User: What surface of the target does the binder cover?

Model: The target is a bacterial DUF3052 domain-containing protein. The binder lies along its N-terminal strand, covering a helix face on one side and a patch around a tryptophan on the other. All structures and outcomes here are predicted by a model, with no experimental test behind them.

User: The target sequence is: MQIFATRLAELRAFAKKLPKHAAPNALLWISYPKKTSKTGSDLSRDVIREAMNSTGWRAVSIAAIDEVWSALRFRPAAHVGSRSKRGPG

The starting design, a 94-residue minibinder, is: HLYESRVPLNTSKYGYFEVRVTASPKGISALLVTSNPAKGEDSKAVRRFMRLAMRLMRMALSVKKLSKKDLKELKKLMKEIEKAMKEIEKEANQ

This is the structural model for those sequences.
């Protein structure tokens, strides 16, 4: 699943519905404007991580997409940090 | 706010799509959701939707102060997005 958001308010409104739209094992990418793009967005890595904590999704990596967009990758918290399997995947 | 739209589309073949937009004197805010982007990469309808949706996202990032012209362009773009989403639905749902 991919999400592009320009402001926090739209992301929060969608995040309330995440269990309805995503499979439990889905990868979730949230793309947001880079600080260097000078868009005046209220989104950042830390803001998005905090907004997503209540949803049960945990950030696992970040990537630069281009000069405007960065992406933060999420997985369900139940699927992150669990090492009960014999090997990491 | 001067304009607000939310366009969801759930399909079994291509997954879920949603576009949200809010326009006020302070500018344009937008959100794009695609649940399974890999499934639709060979669909002309999905590719057209993605181009239009990314154009919306760029417009939202560039508009600092909403003009009447910007609002008119936004509404026109949203009509094109809705049309593209209907074509996705038609292709995906039988």
């Amino acid at each position: 699943m991919q999400i592009f958001a320009t402001r926090l308010a739209e992301l929060r409104a969608f995040a309330k519905k995440l269990p309805k739209h995503a499979a439990p094992n889905a990868l979730l990418w949230i793309s947001y404007p880079k600080k260097t793009s000078k868009t005046g967005s209220d989104l950042s890595r830390d803001v998005i991580r905090e907004a997503m904590n209540s949803t049960g999704w945990r950030a696992v990596s970040i990537a630069a997409i281009d000069e405007v967009w960065s992406a933060l990758r999420f997985r369900p918290a139940a699927h992150v940090g669990s090492r009960s399997k014999r090997g990491p995947g | 706010h001067l304009y607000e739209s939310r366009v969801p589309l759930n399909t079994s073949k291509y997954g879920y799509f949603e576009v949200r937009v809010t326009a006020s004197p302070k500018g344009i805010s937008a959100l794009l959701v695609t649940s399974n982007p890999a499934k639709g990469e060979d669909s002309k309808a999905v590719r057209r939707f993605m181009r239009l949706a990314m154009r919306l996202m760029r417009m939202a990032l560039s508009v600092k102060k909403l003009s009447k012209k910007d609002l008119k362009e936004l509404k026109k773009l949203m009509k094109e997005i809705e049309k593209a989403m209907k074509e996705i639905e038609k292709e995906a749902n039988q």

Each mutant is compared with the working design, the best so far. What does N10→E/S12→E/V33→I do to the binder?

Model: It is predicted to bind worse. Binder positions 10 and 12 have no steady target contact before or after. On the binder's third strand, V33 packs against target M1, I3 and F14, whereas I33 misses M1, and binder L31 loses F14. The extra bulk may disturb this hydrophobic cluster, though the added charges could also matter.

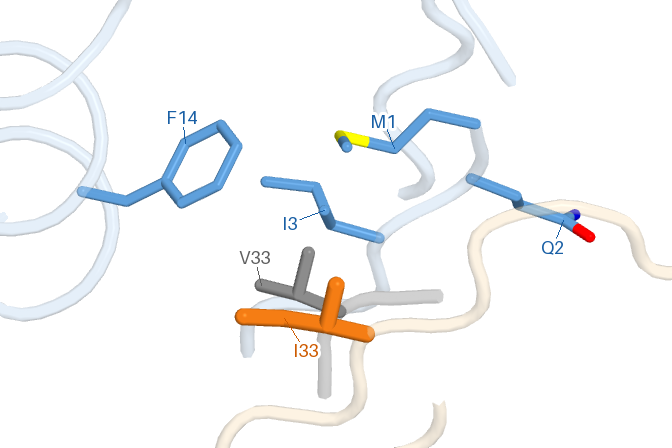
V33→I beside target M1, I3 and F14, with the old side chain gray, the new one orange and target residues blue. In every panel, a dashed line is a polar contact in that particular model; the description keeps to bonds found in a majority of the models.

User: What about T22→K/L31→N/L61→I?

Model: This mutant also comes out behind in the prediction. Binder L31 lies against target I3, A5, E10 and F14, but the polar N31 keeps only E10, plausibly a poor match for so oily a patch. On the second strand, K22 gives up the threonine's hydrogen bond to target E10. In the binder's helix, I61 trades target P33 for V68.

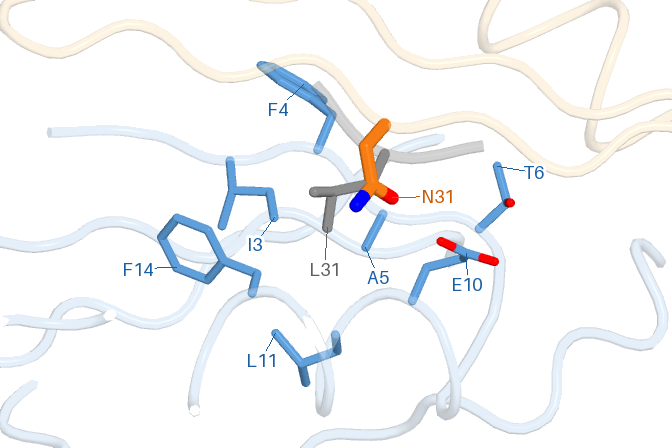
L31→N with target I3, A5, E10 and F14.

User: How does L31→M/V33→Y/M57→Y fare?

Model: It is expected to be a much weaker binder. The model cannot place it on the target with confidence, so there are no new contacts to interpret. The original L31 and V33 share target I3 and F14, while M57 rests on target F4, A5 and W69. The tyrosines may be too bulky, but no single change can be blamed.

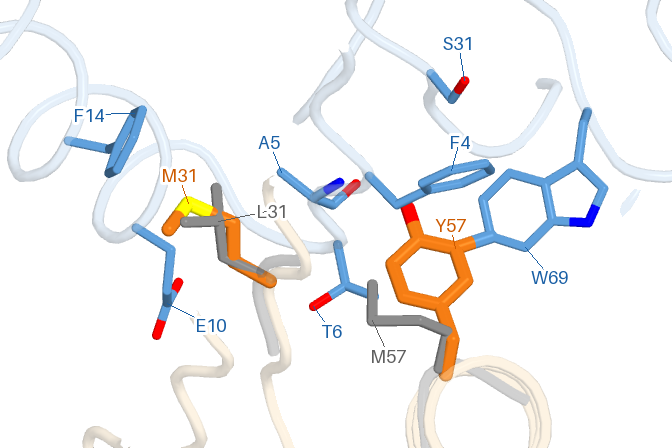
M57→Y and L31→M near target F4, A5, F14 and W69.

User: And T34→G on its own?

Model: That is predicted to be beneficial, and it becomes the working design. Position 34, on the binder's third strand, keeps its backbone hydrogen bond to target Q2, and binder Y16 gains packing against target F14. Removing the side chain may let the sheet settle against the target, although the local contacts do not show why.

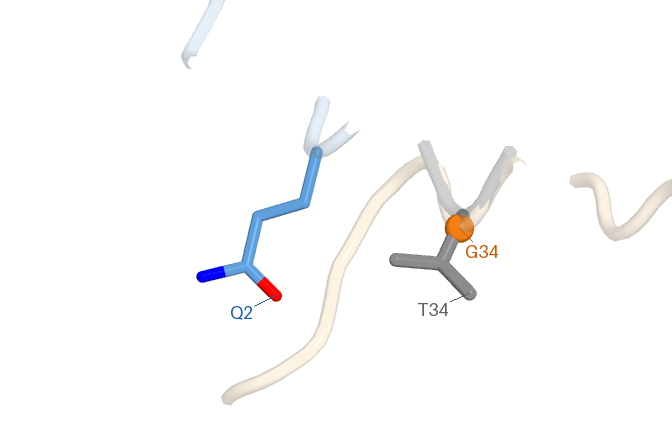
T34→G opposite target Q2.

User: With G34 in place, what does R6→E/P8→S/S35→N do?

Model: The calculation favors it, so all three changes carry forward. On the binder's first strand, R6 puts a positive charge near target K17, and E6 turns that repulsion into a salt bridge. Position 8 has no steady contact either way, and loop residue N35 still hydrogen-bonds to the backbone of target M1.

Elsewhere, binder Y16 reaches target H21, S29 hydrogen-bonds to target E10, and R20 shifts from target K17 to a salt bridge with E10. Binder E18 and R20 both leave target F14. Charge matching is a plausible reason for the gain, but it is not isolated.

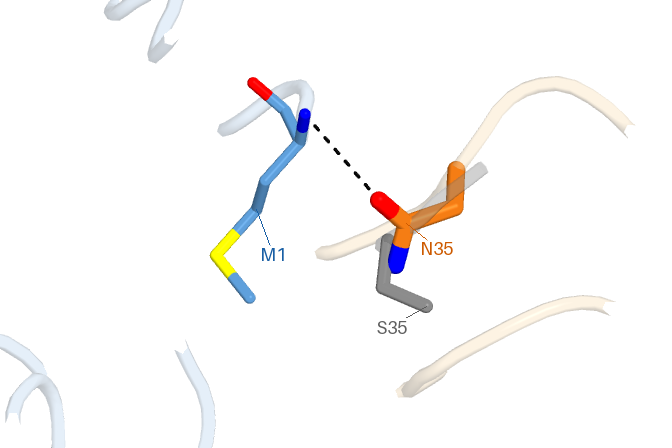
S35→N next to target M1.

User: What happens with L31→I/M50→F/L61→V?

Model: This mutant is predicted to bind better and takes over as the working design. Binder L31 at this stage touches target A5, E10 and F14, and I31 adds I3. Isoleucine is both hydrophobic and well suited to a strand, which may help. V61 exchanges target T6 for V68 while keeping P33, T39 and W69.

In the same binder helix, M50 only grazes target Q2, F50 has no steady contact, and M54 loses target W69. The credit belongs to the set as a whole.

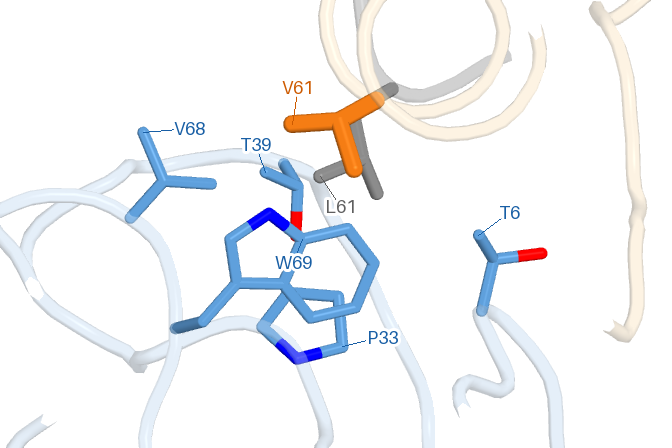
L61→V among target T6, P33, T39, V68 and W69.

User: From there, how about I31→A/L32→A/V61→I?

Model: It comes out far behind in the prediction. Binder A31 no longer reaches target I3 or F14. A32 keeps its backbone hydrogen bond to target F4 but loses the leucine's packing against it, and I61 swaps target P33 for T6. Binder E18 gains target F14 and N36 gains Q2, yet the loss of nonpolar surface on both faces of the strand probably outweighs that.

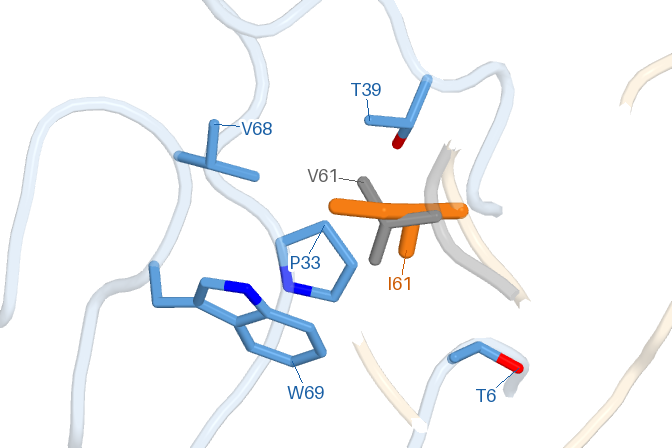
V61→I with target T6, P33, T39, V68 and W69.

User: What is the outcome for A30→G/L32→Y/V33→A?

Model: It is predicted to be deleterious. Binder G30 preserves the backbone bonds to target T6, and Y32 adds a hydrogen bond and packing with target Q2 while holding F4. However, A33 loses target M1 and I3, keeping only F14. Binder Y16 moves from target H21 to M1, and E18 and F50 pick up target F14 and Q2, respectively. These additions may not repay a thinner hydrophobic center and a more flexible strand.

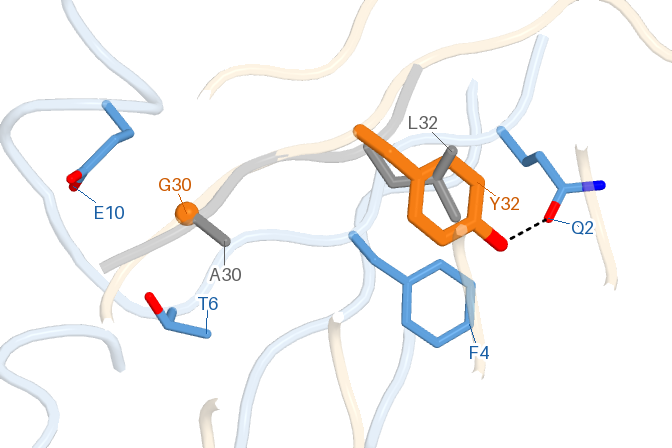
A30→G and L32→Y alongside target Q2, F4 and T6.

User: And Y16→H/I28→V/S29→Q?

Model: The calculation disfavors it. On the binder's second strand, Y16 spans target F14 and H21, while the smaller H16 touches only F14. Q29 still packs against target R7 but lacks the serine's hydrogen bond to target E10. Position 28 just brushes target T6 in both forms. Either lost contact could contribute, even though binder E18 gains target F14.

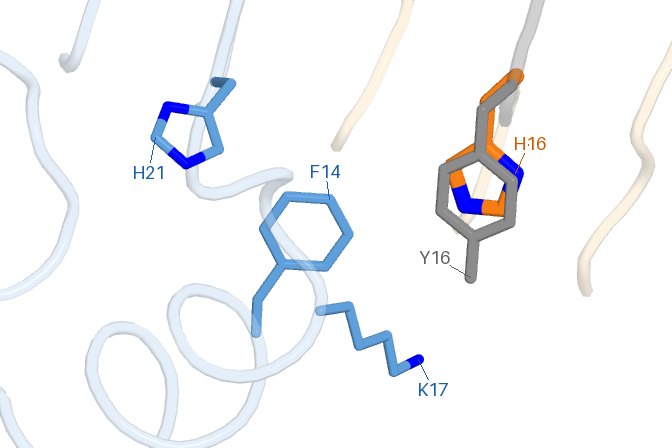
Y16→H facing target F14, K17 and H21.

User: What does G34→A/D42→E/V61→T give?

Model: A much weaker binder is expected, and the contacts do little to explain it. Binder A34 keeps the backbone bond to target Q2, loop position 42 has no steady contact, and T61 has the same neighbors as valine. Binder N35 even gains contacts with target M1 and H21. Possible costs are the return of a side chain at 34 and a polar hydroxyl beside target P33, V68 and W69.

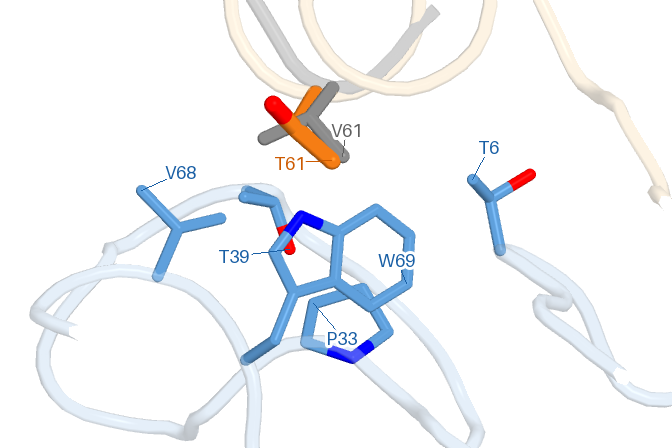
V61→T surrounded by target P33, T39, V68 and W69.

User: What about G34→I alone?

Model: It is predicted to bind far worse. The backbone bond to target Q2 survives and binder N35 packs against target M1, but binder Y16 loses target F14, the contact that appears with T34→G. Since glycine outranks both threonine and isoleucine in single changes, the inference is that this spot has little room for a side chain or needs glycine's backbone freedom. The alanine mutant fits that reading.

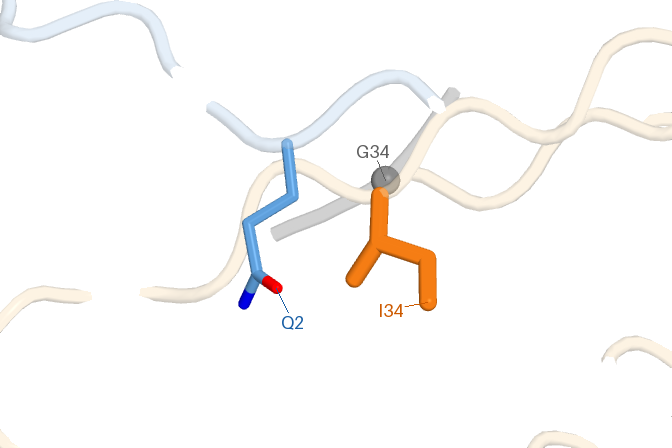
G34→I across from target Q2.

User: How does A30→D/L32→I/V61→I compare?

Model: It is strongly disfavored by the calculation. Binder D30 keeps the backbone bonds to target T6 and adds a further hydrogen bond there. I32 holds target F4 as leucine does, and I61 loses target V68. Such modest differences do not account for the large drop. Aspartate is a poor strand former and costly to bury, which might contribute.

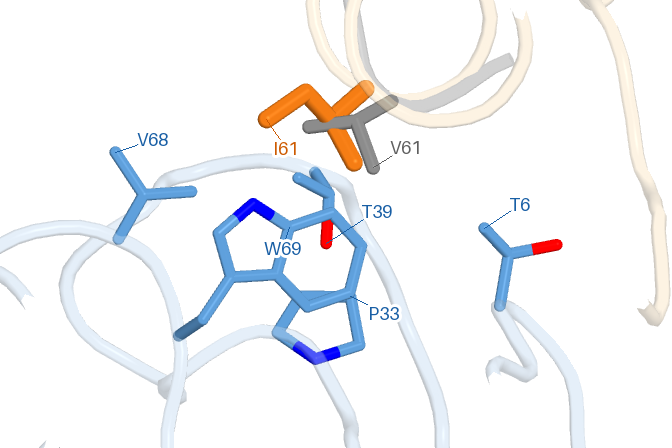
V61→I shown against target P33, T39, V68 and W69.

User: And E6→R/A30→S/V61→I?

Model: This one is expected to be a weaker binder. Binder R6 replaces the salt bridge to target K17 with like charges close together, consistent with the earlier gain when E6 enters. S30 keeps the backbone bonds to target T6, while I61 loses target P33. Every mutant containing I61 so far ranks lower, but always with other changes present, so its own effect is uncertain.

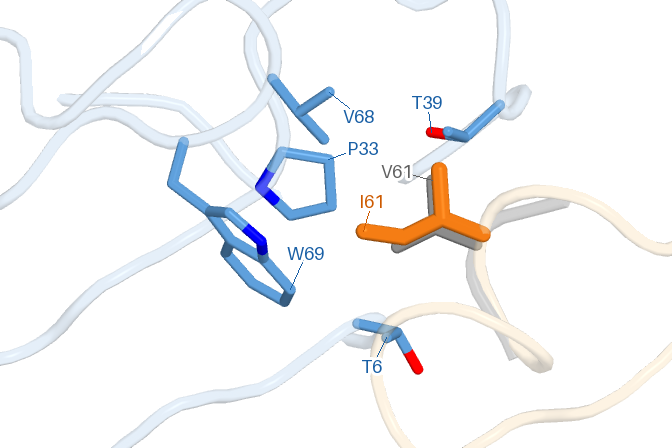
V61→I near target P33, T39, V68 and W69.

User: What comes of T22→V/A30→H/F50→K?

Model: The prediction puts it far behind, with no reliable binding arrangement. In the working design, binder T22 only skims target E10 and F50 has no steady contact, whereas A30 pairs with target T6. A histidine there might crowd the paired strands, though the other changes could instead unsettle the binder's own fold.

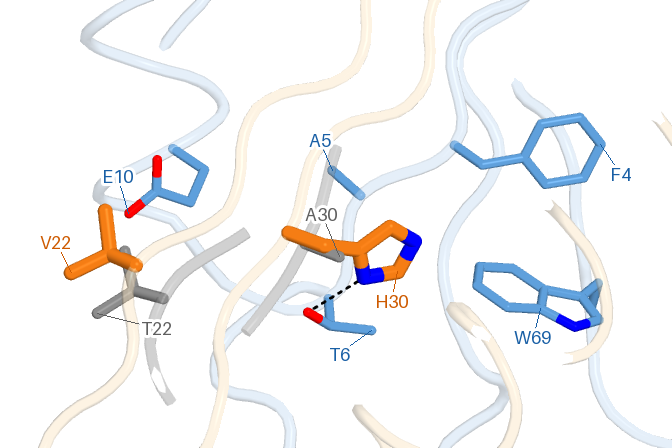
A30→H and T22→V near target F4, A5, T6, E10 and W69.

User: What does T22→S do by itself?

Model: It is predicted to be neutral, and the working design keeps T22. Both side chains make only glancing contact with target E10, so the threonine's methyl group appears to add little.

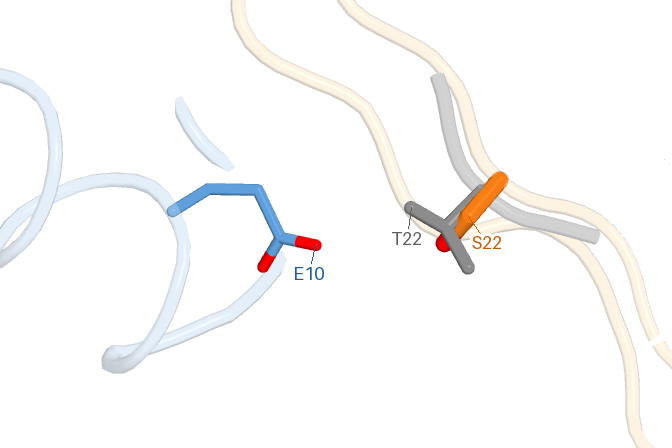
T22→S beside target E10.

User: How about Y16→N/S29→P/I31→W?

Model: It is predicted to be strongly deleterious. Binder N16 loses target F14 and H21. P29 keeps target R7 but drops the hydrogen bond to E10, and proline tends to disrupt strands. W31 retains the isoleucine's contacts and adds target L11, and binder M54 regains target W69. However, binder V33 loses target F14, and binder E6 and E18 lose their salt bridges to target K17. The large ring may be pushing the sheet away from the target helix.

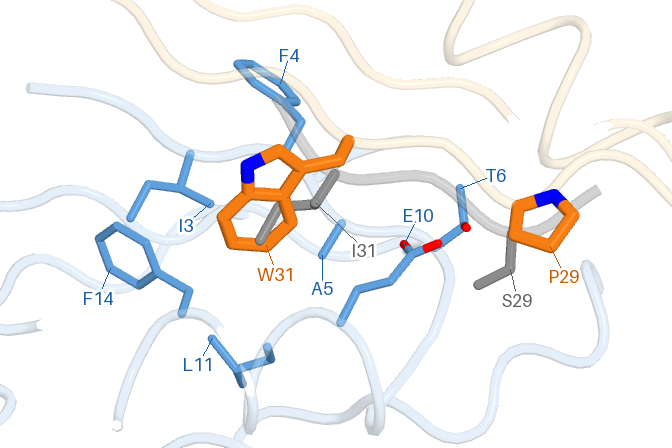
I31→W and S29→P with target I3, A5, E10, L11 and F14.

User: And S29→D alone?

Model: It is predicted to bind worse. Binder D29 still packs against target R7, but where serine hydrogen-bonds to target E10, aspartate sets one negative charge beside another. A new hydrogen bond from binder N36 to target Q2 does not compensate. Glutamine and proline also lose the E10 bond, suggesting that a small hydroxyl side chain suits this position.

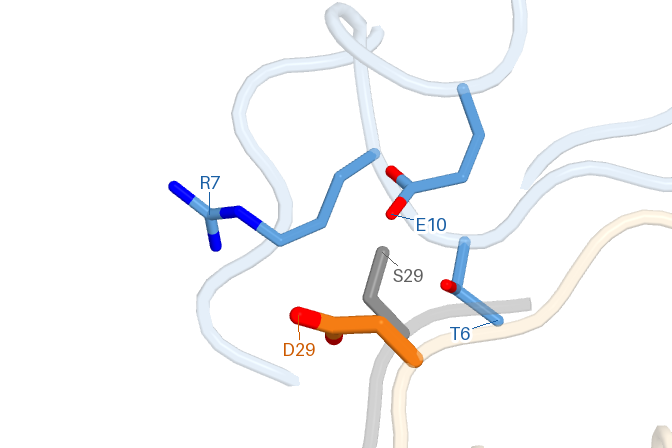
S29→D near target T6, R7 and E10.

User: Which design is best overall?

Model: The working design carrying R6→E/P8→S/L31→I/T34→G/S35→N/M50→F/L61→V is predicted to bind far better than the start, with a confidently modelled interface.

Its sequence is: HLYESEVSLNTSKYGYFEVRVTASPKGISAILVGNNPAKGEDSKAVRRFFRLAMRLMRMAVSVKKLSKKDLKELKKLMKEIEKAMKEIEKEANQ

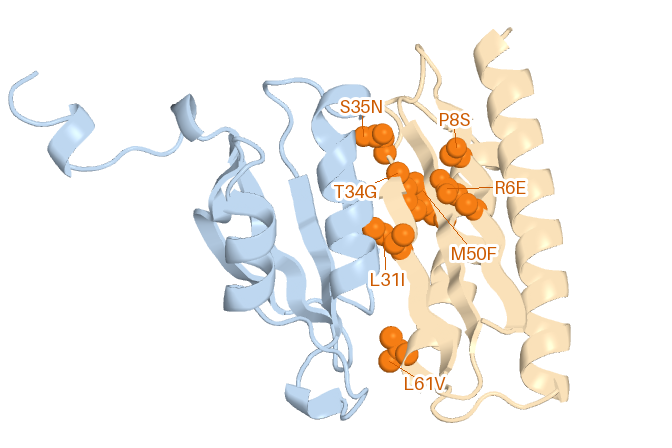
The whole final complex, with the target pale blue, the binder pale orange and side chains that differ from the start as orange spheres.

User: So what does this target want from a binder?

Model: The predictions favor a strand whose backbone pairs with target Q2, F4 and T6 through binder positions 34, 32 and 30. Glycine at 34 has the clearest support, and alanine serves at 30. Medium-sized hydrophobic side chains fill both faces: binder I31 and V33 cover target I3 and F14, while L32 meets target F4. From the binder's helix, M54 and M57 also cover F4, M57 and V61 meet target W69, and K64 hydrogen-bonds to the backbone of target K38.

Around that center, the predictions favor tyrosine at binder 16 for target F14 and H21, glutamates at 6 and 18 for target K17, and serine at 29 for target E10.

They disfavor a side chain at binder 34 and an acid at 29. On the weaker evidence of combined changes, it is also best to avoid a positive charge at 6, large or charged residues at 30, polar residues at 31 or 61, and either alanines or bulky aromatics at 31 to 33.